# Engineering a nanobody against a SocA-like Panacea domain

The nanobody in this example covers a patch of helices and neighbouring loops on a bacterial antitoxin SocA-like Panacea domain-containing protein. This surface mixes aromatic, small polar and acidic side chains.

Target sequence: MANVHDVAIHILQGGKMSAMKLQKLVYYSQAWSLAWDDKPLFPEEIQAWVHGPVVRELYRNHQGKYMVDPSDFPTGDAGRLEAGDIETIEAVLASYGNMSAAQLSALTHAELPWKQARQGLDTGDPGTFPITHESMRSYYSSLSESESGVQSVEDVNFPAWVR

Starting nanobody: EVKLVESGGGLVQPGGSLRLSCAASGFDIRRYVMGWYRQTPGKQRDLVADIPIGGFIRYGDSVKGRFTISRDNTKNTVYLQMNSLKPEDTAVYYCARLDVYTGSKPDYWGQGTQVTVSS

Here is the predicted structure of the unmutated complex.
């Protein structure tokens, strides 16, 4: 099984990005792999932080940095990814890759996996509770089978700071 | 082999409705951004709507509020519900699969279905 650094390296082949955007794309890659194939891309835990899903093991590489590139993840090797894993990551990039980090963060706040992991916390409270594979698989499978999907940006209540 | 087959076109009066279908084969639509485009003679194909795997559906300005794109992944089919049709909606409508790398540029097209709105 690949690890989260391998996924990060693959995503960063398309160019540098903010660490927050990377974390959200890594999150969606895992979520859709679970929803489509019941297969985690990586074993590292995703946690529900105040600004959305975060993999702590990946955060250790970029703590204190706004922008990241492949040199920030020296142990990552995209060659550990299987062809099916790459297809999943690329499909996620095609749908989510044009959204800003702030839009991605706000979208995760509107979705059940993050919300369920934060249940019982105030909006600003620090939290490190895991987002489970089951919550991701269940929610995104349900979303995949919906005829309508998310209709427009107006269907998601973005916080004022997303602007 | 990737195939997209449109159906449901026809002649309809102004104010009427039609539902287009796009049956896909050779790939799984649930993993792709799928779209509808339309073309009048002598013009480029214009975006009508596209629907991503997750994130936001996109509509052309002239159809927003009247047309609805949807998908049924269990039937591998994309739909376009067209309401309050106008003569300017007359066109050949094409189903498209968007490129997995960009999500915004079609890489495969159906053969198209004619929609004609006239009294």
């Amino acid at each position: 099984m690949a690890n989260v650094h391998d996924v990060a390296i693959h995503i960063l082949q398309g160019g540098k990005m903010s660490a927050m955007k990377l974390q959200k794309l890594v999150y969606y890659s895992q979520a859709w792999s679970l929803a489509w194939d019941d297969k985690p891309l990586f074993p590292e835990e995703i946690q529900a932080w105040v600004h959305g899903p975060v993999v702590r093991e990946l955060y250790r590489n970029h703590q204190g940095k706004y922008m990241v590139d492949p040199s920030d993840f020296p142990t990552g090797d995209a060659g550990r990814l299987e062809a099916g894993d790459i297809e999943t990551i690329e499909a996620v990039l095609a749908s989510y890759g044009n959204m800003s980090a702030a839009q991605l963060s706000a979208l995760t706040h509107a979705e059940l996996p993050w919300k369920q992991a934060r249940q019982g916390l105030d909006t600003g409270d620090p939290g490190t509770f895991p987002i489970t594979h089951e919550s991701m698989r269940s929610y995104y499978s349900s979303l995949s089978e919906s005829e309508s999907g998310v209709q427009s940006v107006e269907d998601v209540n973005f916080p004022a700071w997303v602007r | 082999e990737v195939k997209l087959v449109e159906s449901g076109g026809g002649l309809v009066q102004p104010g009427g409705s039609l539902r287009l279908s796009c049956a896909a084969s050779g790939f799984d639509i649930r993993r792709y951004v799928m779209g509808w485009y339309r073309q009048t003679p002598g013009k480029q194909r214009d975006l009508v709507a596209d629907i991503p795997i997750g994130g936001f559906i996109r509509y052309g300005d002239s159809v927003k509020g009247r047309f609805t794109i949807s998908r049924d992944n269990t039937k591998n089919t994309v739909y376009l519900q067209m309401n309050s049709l106008k003569p300017e909606d007359t066109a050949v409508y094409y189903c498209a699969r968007l490129d997995v790398y960009t999500g915004s540029k079609p890489d495969y097209w159906g053969q198209g279905t004619q929609v004609t709105v006239s009294s």

All structures and binding changes here come from computed predictions, not measurements. Each mutant is built on and compared with the baseline, the best design so far, and its replacements carry forward only if it improves on that design. Numbering is sequential along each chain and follows no antibody scheme.

## P52I

Binder P52, in CDR2, rests against target S95. The isoleucine mutant is predicted to associate less readily than the starting design. Its placement is uncertain, so contacts cannot explain the loss.

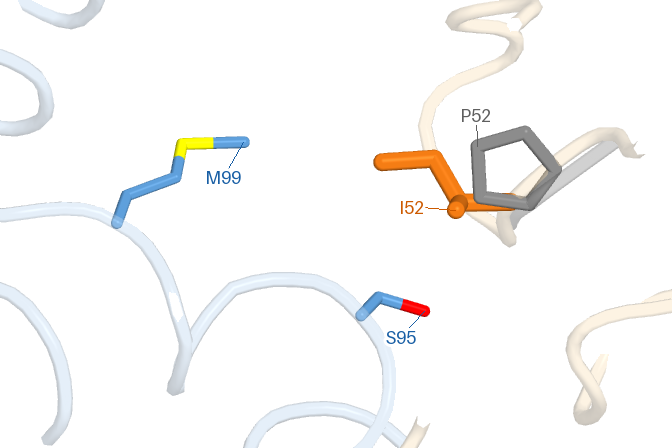
P52I near target S95 and M99, with the old side chain gray, the new one orange and target residues blue. Here and below, any dashes link polar atoms that lie close in one sampled model; the text counts only contacts that most of the models share.

## R31Y

Binder R31, in CDR1, lies against target W36 and forms a salt bridge with target D37. In a word, the prediction for R31Y is worse. No reliable complex emerges, but tyrosine lacks a positive charge, so losing the salt bridge is a plausible cause.

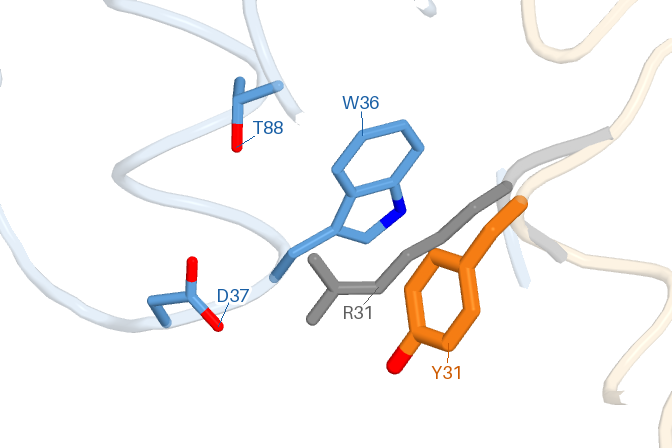
R31Y with target W36, D37 and T88.

## G55V + G103V

Binder G55 grazes target Y96 and V150, while G103 in CDR3 grazes target A94. Predicted binding weakens relative to the baseline, and the bound geometry is unresolved. Branched valine may restrict a backbone that glycine leaves flexible, though neither replacement can be singled out.

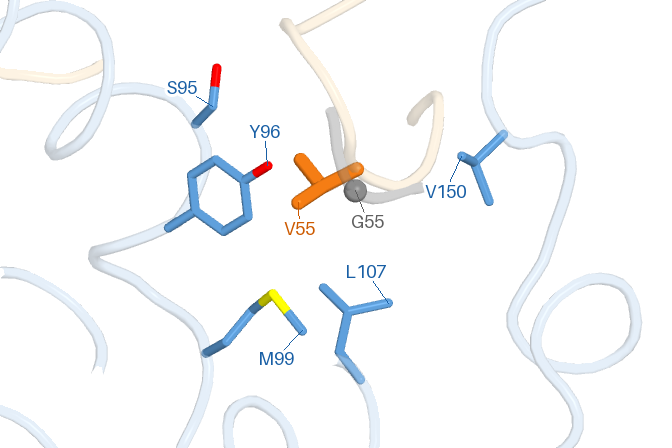
G55V among target S95, Y96, M99 and V150.

## R31K

Here lysine replaces the binder arginine that meets target W36 and D37. With R31K in place, predicted affinity falls, and the binder has no dependable position. Since both lysine and tyrosine fall short, the site probably favors arginine's combination of positive charge and a flat, hydrogen-bonding end group.

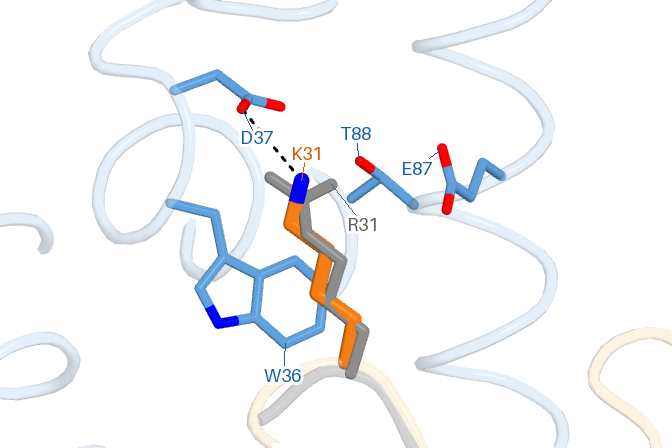
R31K with target W36, D37, E87 and T88.

## D107Y

Binder D107, in CDR3, makes no consistent contact with the target. The tyrosine mutant is predicted to associate far more readily and becomes the baseline.

The tyrosine has no consistent target partner either. Elsewhere, binder R30 gains a salt bridge with target E145 and binder R71 a hydrogen bond to the backbone of target S146, while binder S70 leaves target E147. The benefit seems indirect, perhaps arising from altered loop shape or one less negative charge near an acidic target.

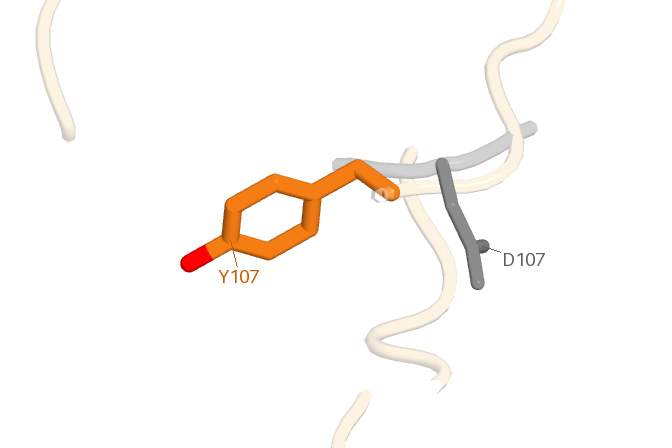
D107Y, with no target residue close enough to draw.

## G54Q

Binder G54 lightly contacts target W32, S95, Y96, L143 and V150. The predicted verdict on G54Q is far worse, with no convincing bound arrangement. A glycine with so many close neighbours probably leaves little room for a long side chain.

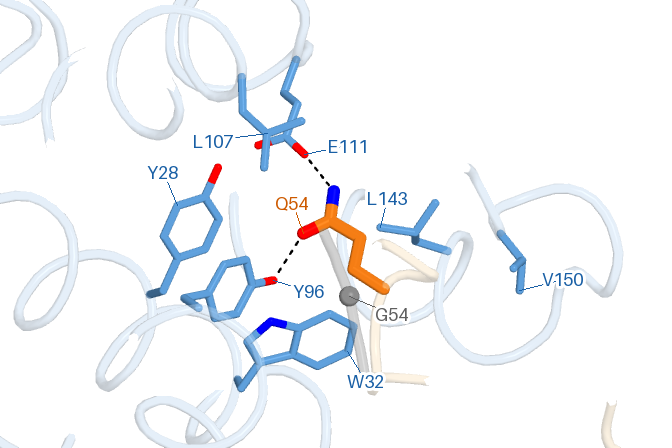
G54Q among target W32, Y96, L143 and V150.

## I53L + G55L + Y101V

Binder I53 nestles among target W32, W36, A91, V92, S95 and Y96, with a backbone hydrogen bond to S95. Binder G55 has a backbone hydrogen bond to target Y96, and binder Y101 leans on target I86. Computed binding is greatly weakened in the mutant.

Binder L53 keeps its partners except target Y96, binder L55 reaches target L143 and V150, and binder V101 makes a backbone hydrogen bond to target E90. Binder N73 gains one to target E147, while binder F56 loses target F158. Disengagement from target Y96 may matter, but the replacements' effects cannot be separated.

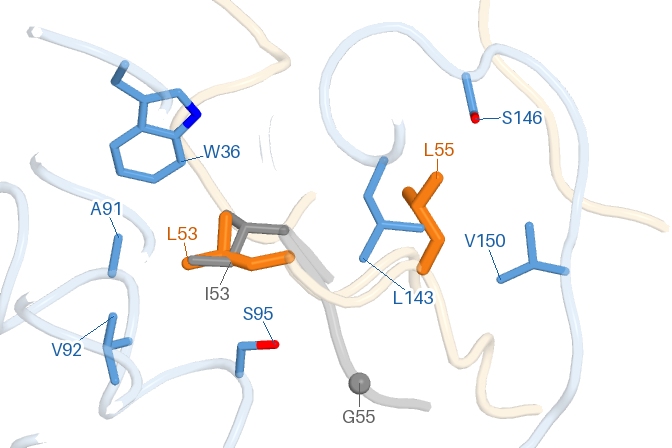
I53L and G55L with target W36, V92, S95, L143 and V150.

## F56I + I57T

Binder F56 spreads across target M99, L107, Q151, S152, V153, V156 and F158, whereas binder I57 only brushes target V150 to S152. When both replacements enter the binder, predicted affinity rises, and they join D107Y in the baseline.

The smaller I56 contacts target M99, V150 and S152. Binder T57 lies against target Q151 and hydrogen-bonds to the backbone of target V150 through both its own backbone and its hydroxyl. Binder G54 also gains a backbone hydrogen bond to target S95. Pairing with the target loop's backbone plausibly outweighs the lost aromatic packing, although the credit belongs to the pair.

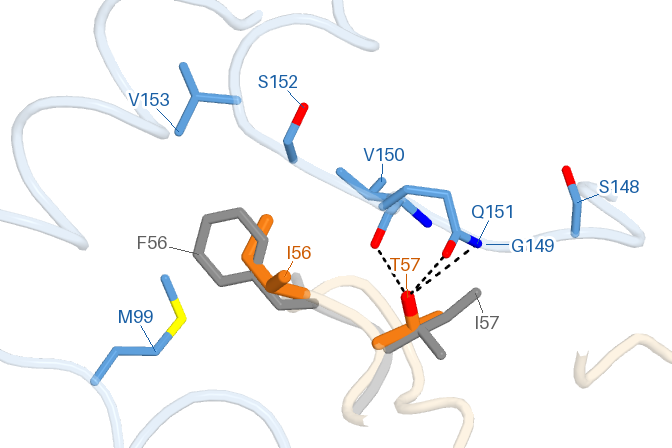
F56I and I57T with target M99, V150, Q151 and S152.

## I51D + T57S + Y59D

Binder I51 covers target S148 and G149, binder T57 hydrogen-bonds to target V150, and binder Y59 skims target Q151. This mutant is expected to associate far less readily than the baseline, and it cannot be placed reliably. Serine retains a hydroxyl, but the aspartates may suit an acidic target poorly, particularly where one replaces nonpolar packing.

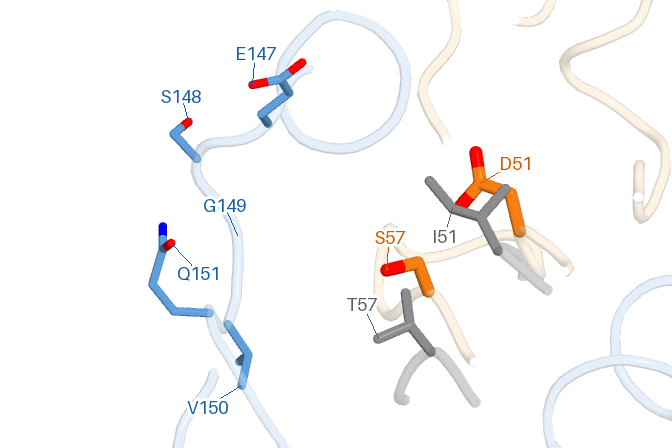
T57S and I51D beside target E147 to Q151.

## P52Q + G55Y + I56T

Binder P52 meets target S95, binder G55 grazes target S95, Y96, M99 and V150, and binder I56 contacts target M99, V150 and S152. In short, predicted binding is much worse.

Binder Q52 still meets target S95, binder Y55 pairs backbones with target Q151, and binder Y101 reaches target E90, but the new threonine makes only glancing contact. The binder loses backbone hydrogen bonds from T57 to target V150 and from G54 to target S95, plus I51's contact with target G149. Together, the replacements appear to shift CDR2 along the target loop.

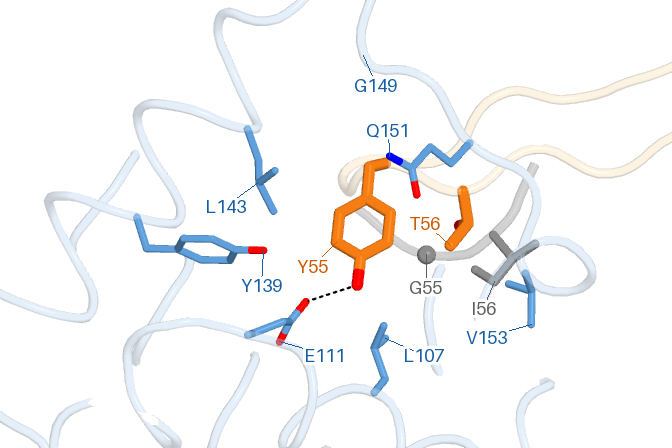
G55Y and I56T near target L107, L143, Q151 and V153, with the old binder laid onto the new pose.

## Y101Q

In the current baseline, binder Y101 lies against target L93, A94 and G97. Modelled binding is essentially unchanged by Y101Q, so the baseline keeps tyrosine. Glutamine finds no lasting partner, suggesting that the ring's contacts contribute little.

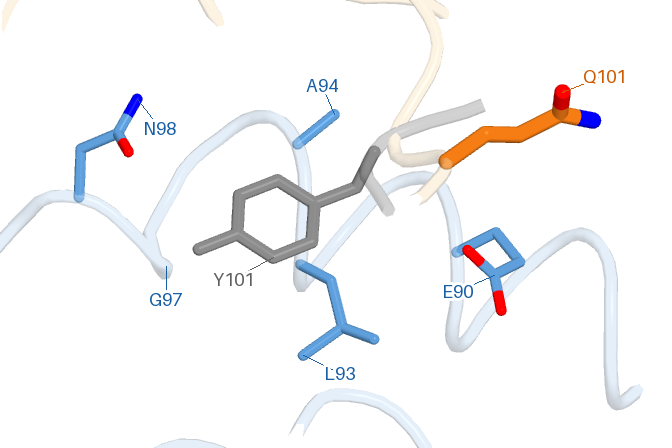
Y101Q near target E90, L93, A94 and G97.

## R30K + P52E + T57N

Binder R30 pairs with target E145, binder P52 touches target S95, and binder T57 holds the backbone of target V150. With these replacements, predicted affinity falls steeply, and no trustworthy pose remains. An altered salt bridge, an added negative charge or the missing threonine hydroxyl could each contribute.

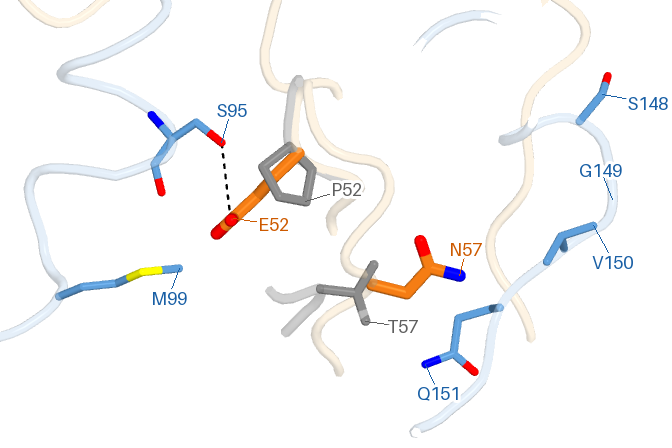
T57N and P52E with target S95, M99, V150 and Q151.

## R30S + R31H

Binder R30 and R31 form salt bridges with target E145 and D37, respectively, and the second arginine also rests on target W36. The mutant is predicted to associate far less readily. Its contacts are uncertain, but neither serine nor mostly neutral histidine is likely to sustain those bridges.

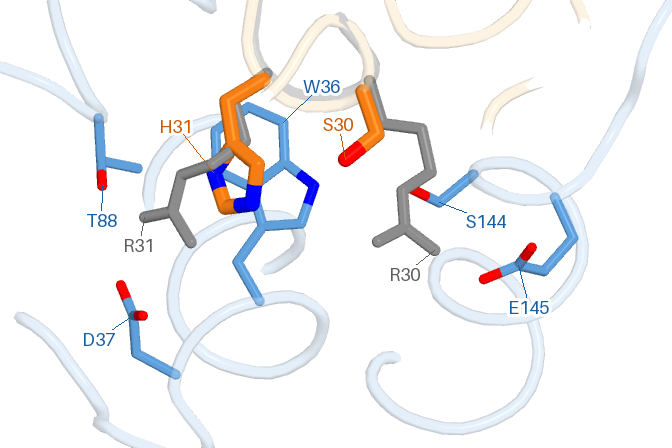
R31H and R30S near target W36, D37 and E145, with the mutant laid onto the earlier design's pose.

## R30H + G54W + I56Y

Binder R30 bridges to target E145, binder G54 makes backbone hydrogen bonds to target S95 and Y96, and binder I56 contacts target M99, V150 and S152. Put briefly, the prediction is far worse, with no well-defined complex. Tryptophan may crowd position 54, as suspected for glutamine, though the other replacements could share the blame.

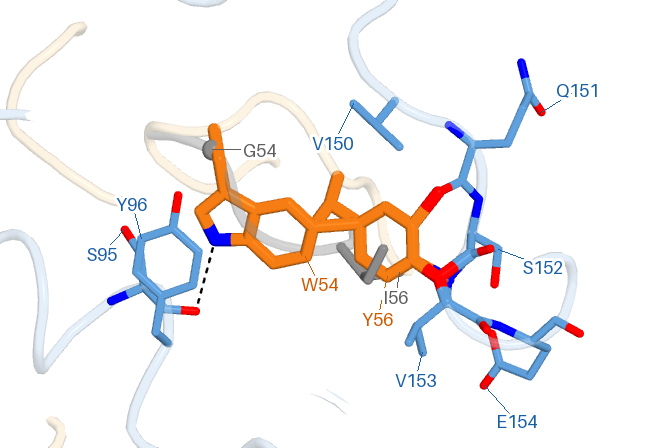
G54W and I56Y with target S95, Y96, V150 and S152.

## P52I + T102L + P106T

Binder P52 sits against target S95, binder T102 just reaches target G14 and E90, and binder P106 has no regular target partner. Predicted binding improves, and all three replacements enter the baseline.

Binder I52 now contacts target S95 and Y96, while binder L102 rests on target Q13 and makes a backbone hydrogen bond to target E90. Binder G55 pairs backbones with target V150, binder I56 reaches target L107, and binder R71 bonds to the backbone of target L143. In exchange, binder I51, I53 and G54 lose links to target G149, A91 and S95, respectively.

Added nonpolar packing may explain the gain. Because P52I alone was predicted to weaken the starting design, it either depends on context or is offset here by its companions.

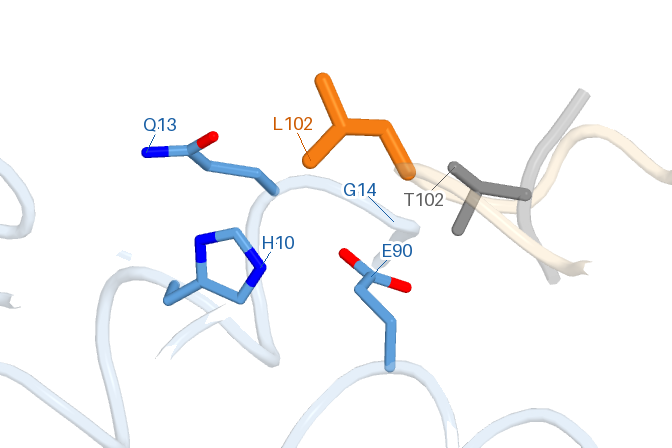
T102L with target H10, Q13, G14 and E90.

## G103I

Binder G103 makes faint contact with target G14. When isoleucine takes its place, predicted affinity falls. The new side chain presses against target G14, and binder L102 adds contacts with target H10 and G14, so the contacts do not explain the decline. CDR3 may need glycine's flexibility, which would also fit the mutant containing G103V.

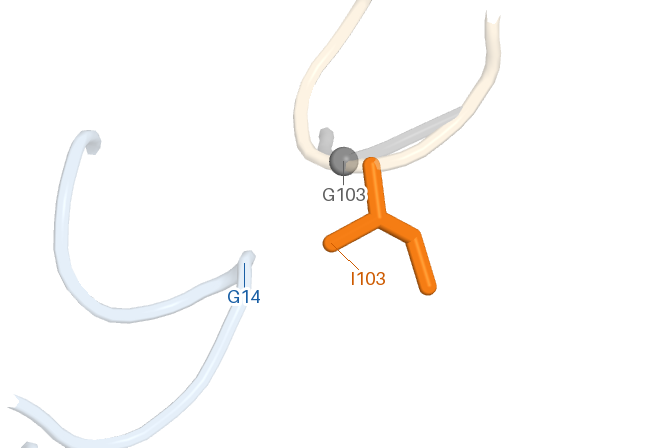
G103I beside target G14.

## What the target favors in a binder

The best design carries P52I + F56I + I57T + T102L + P106T + D107Y. It is predicted to bind far better than the start, with a confidently modelled interface.

Final nanobody: EVKLVESGGGLVQPGGSLRLSCAASGFDIRRYVMGWYRQTPGKQRDLVADIIIGGITRYGDSVKGRFTISRDNTKNTVYLQMNSLKPEDTAVYYCARLDVYLGSKTYYWGQGTQVTVSS

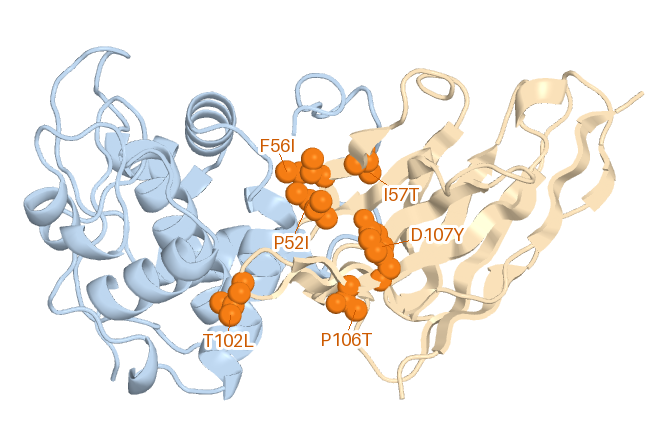
The final complex, with the target pale blue, the binder pale orange and side chains that differ from the start as orange spheres.

The predictions favor arginines at binder positions 30 and 31, facing target E145 and D37, with the clearest evidence at 31. Binder I53 supplies a nonpolar anchor among target W32, W36, V92 and Y96, while framework R71 and N73 hydrogen-bond to the target backbone from L143 to E147.

In CDR2, the predictions favor aliphatic I56 together with hydroxyl-bearing T57, and backbone pairing with target V150. In CDR3, they prefer tyrosine to aspartate at 107, despite no consistent contact, and tolerate glutamine at 101. Binder I52, L102 and T106 are supported only as a set.

They argue against replacing binder R31 or adding bulk at binder G54 or G103. Larger residues at binder position 55 and new acidic side chains in CDR2 also look unfavorable, although that evidence comes only from combined replacements.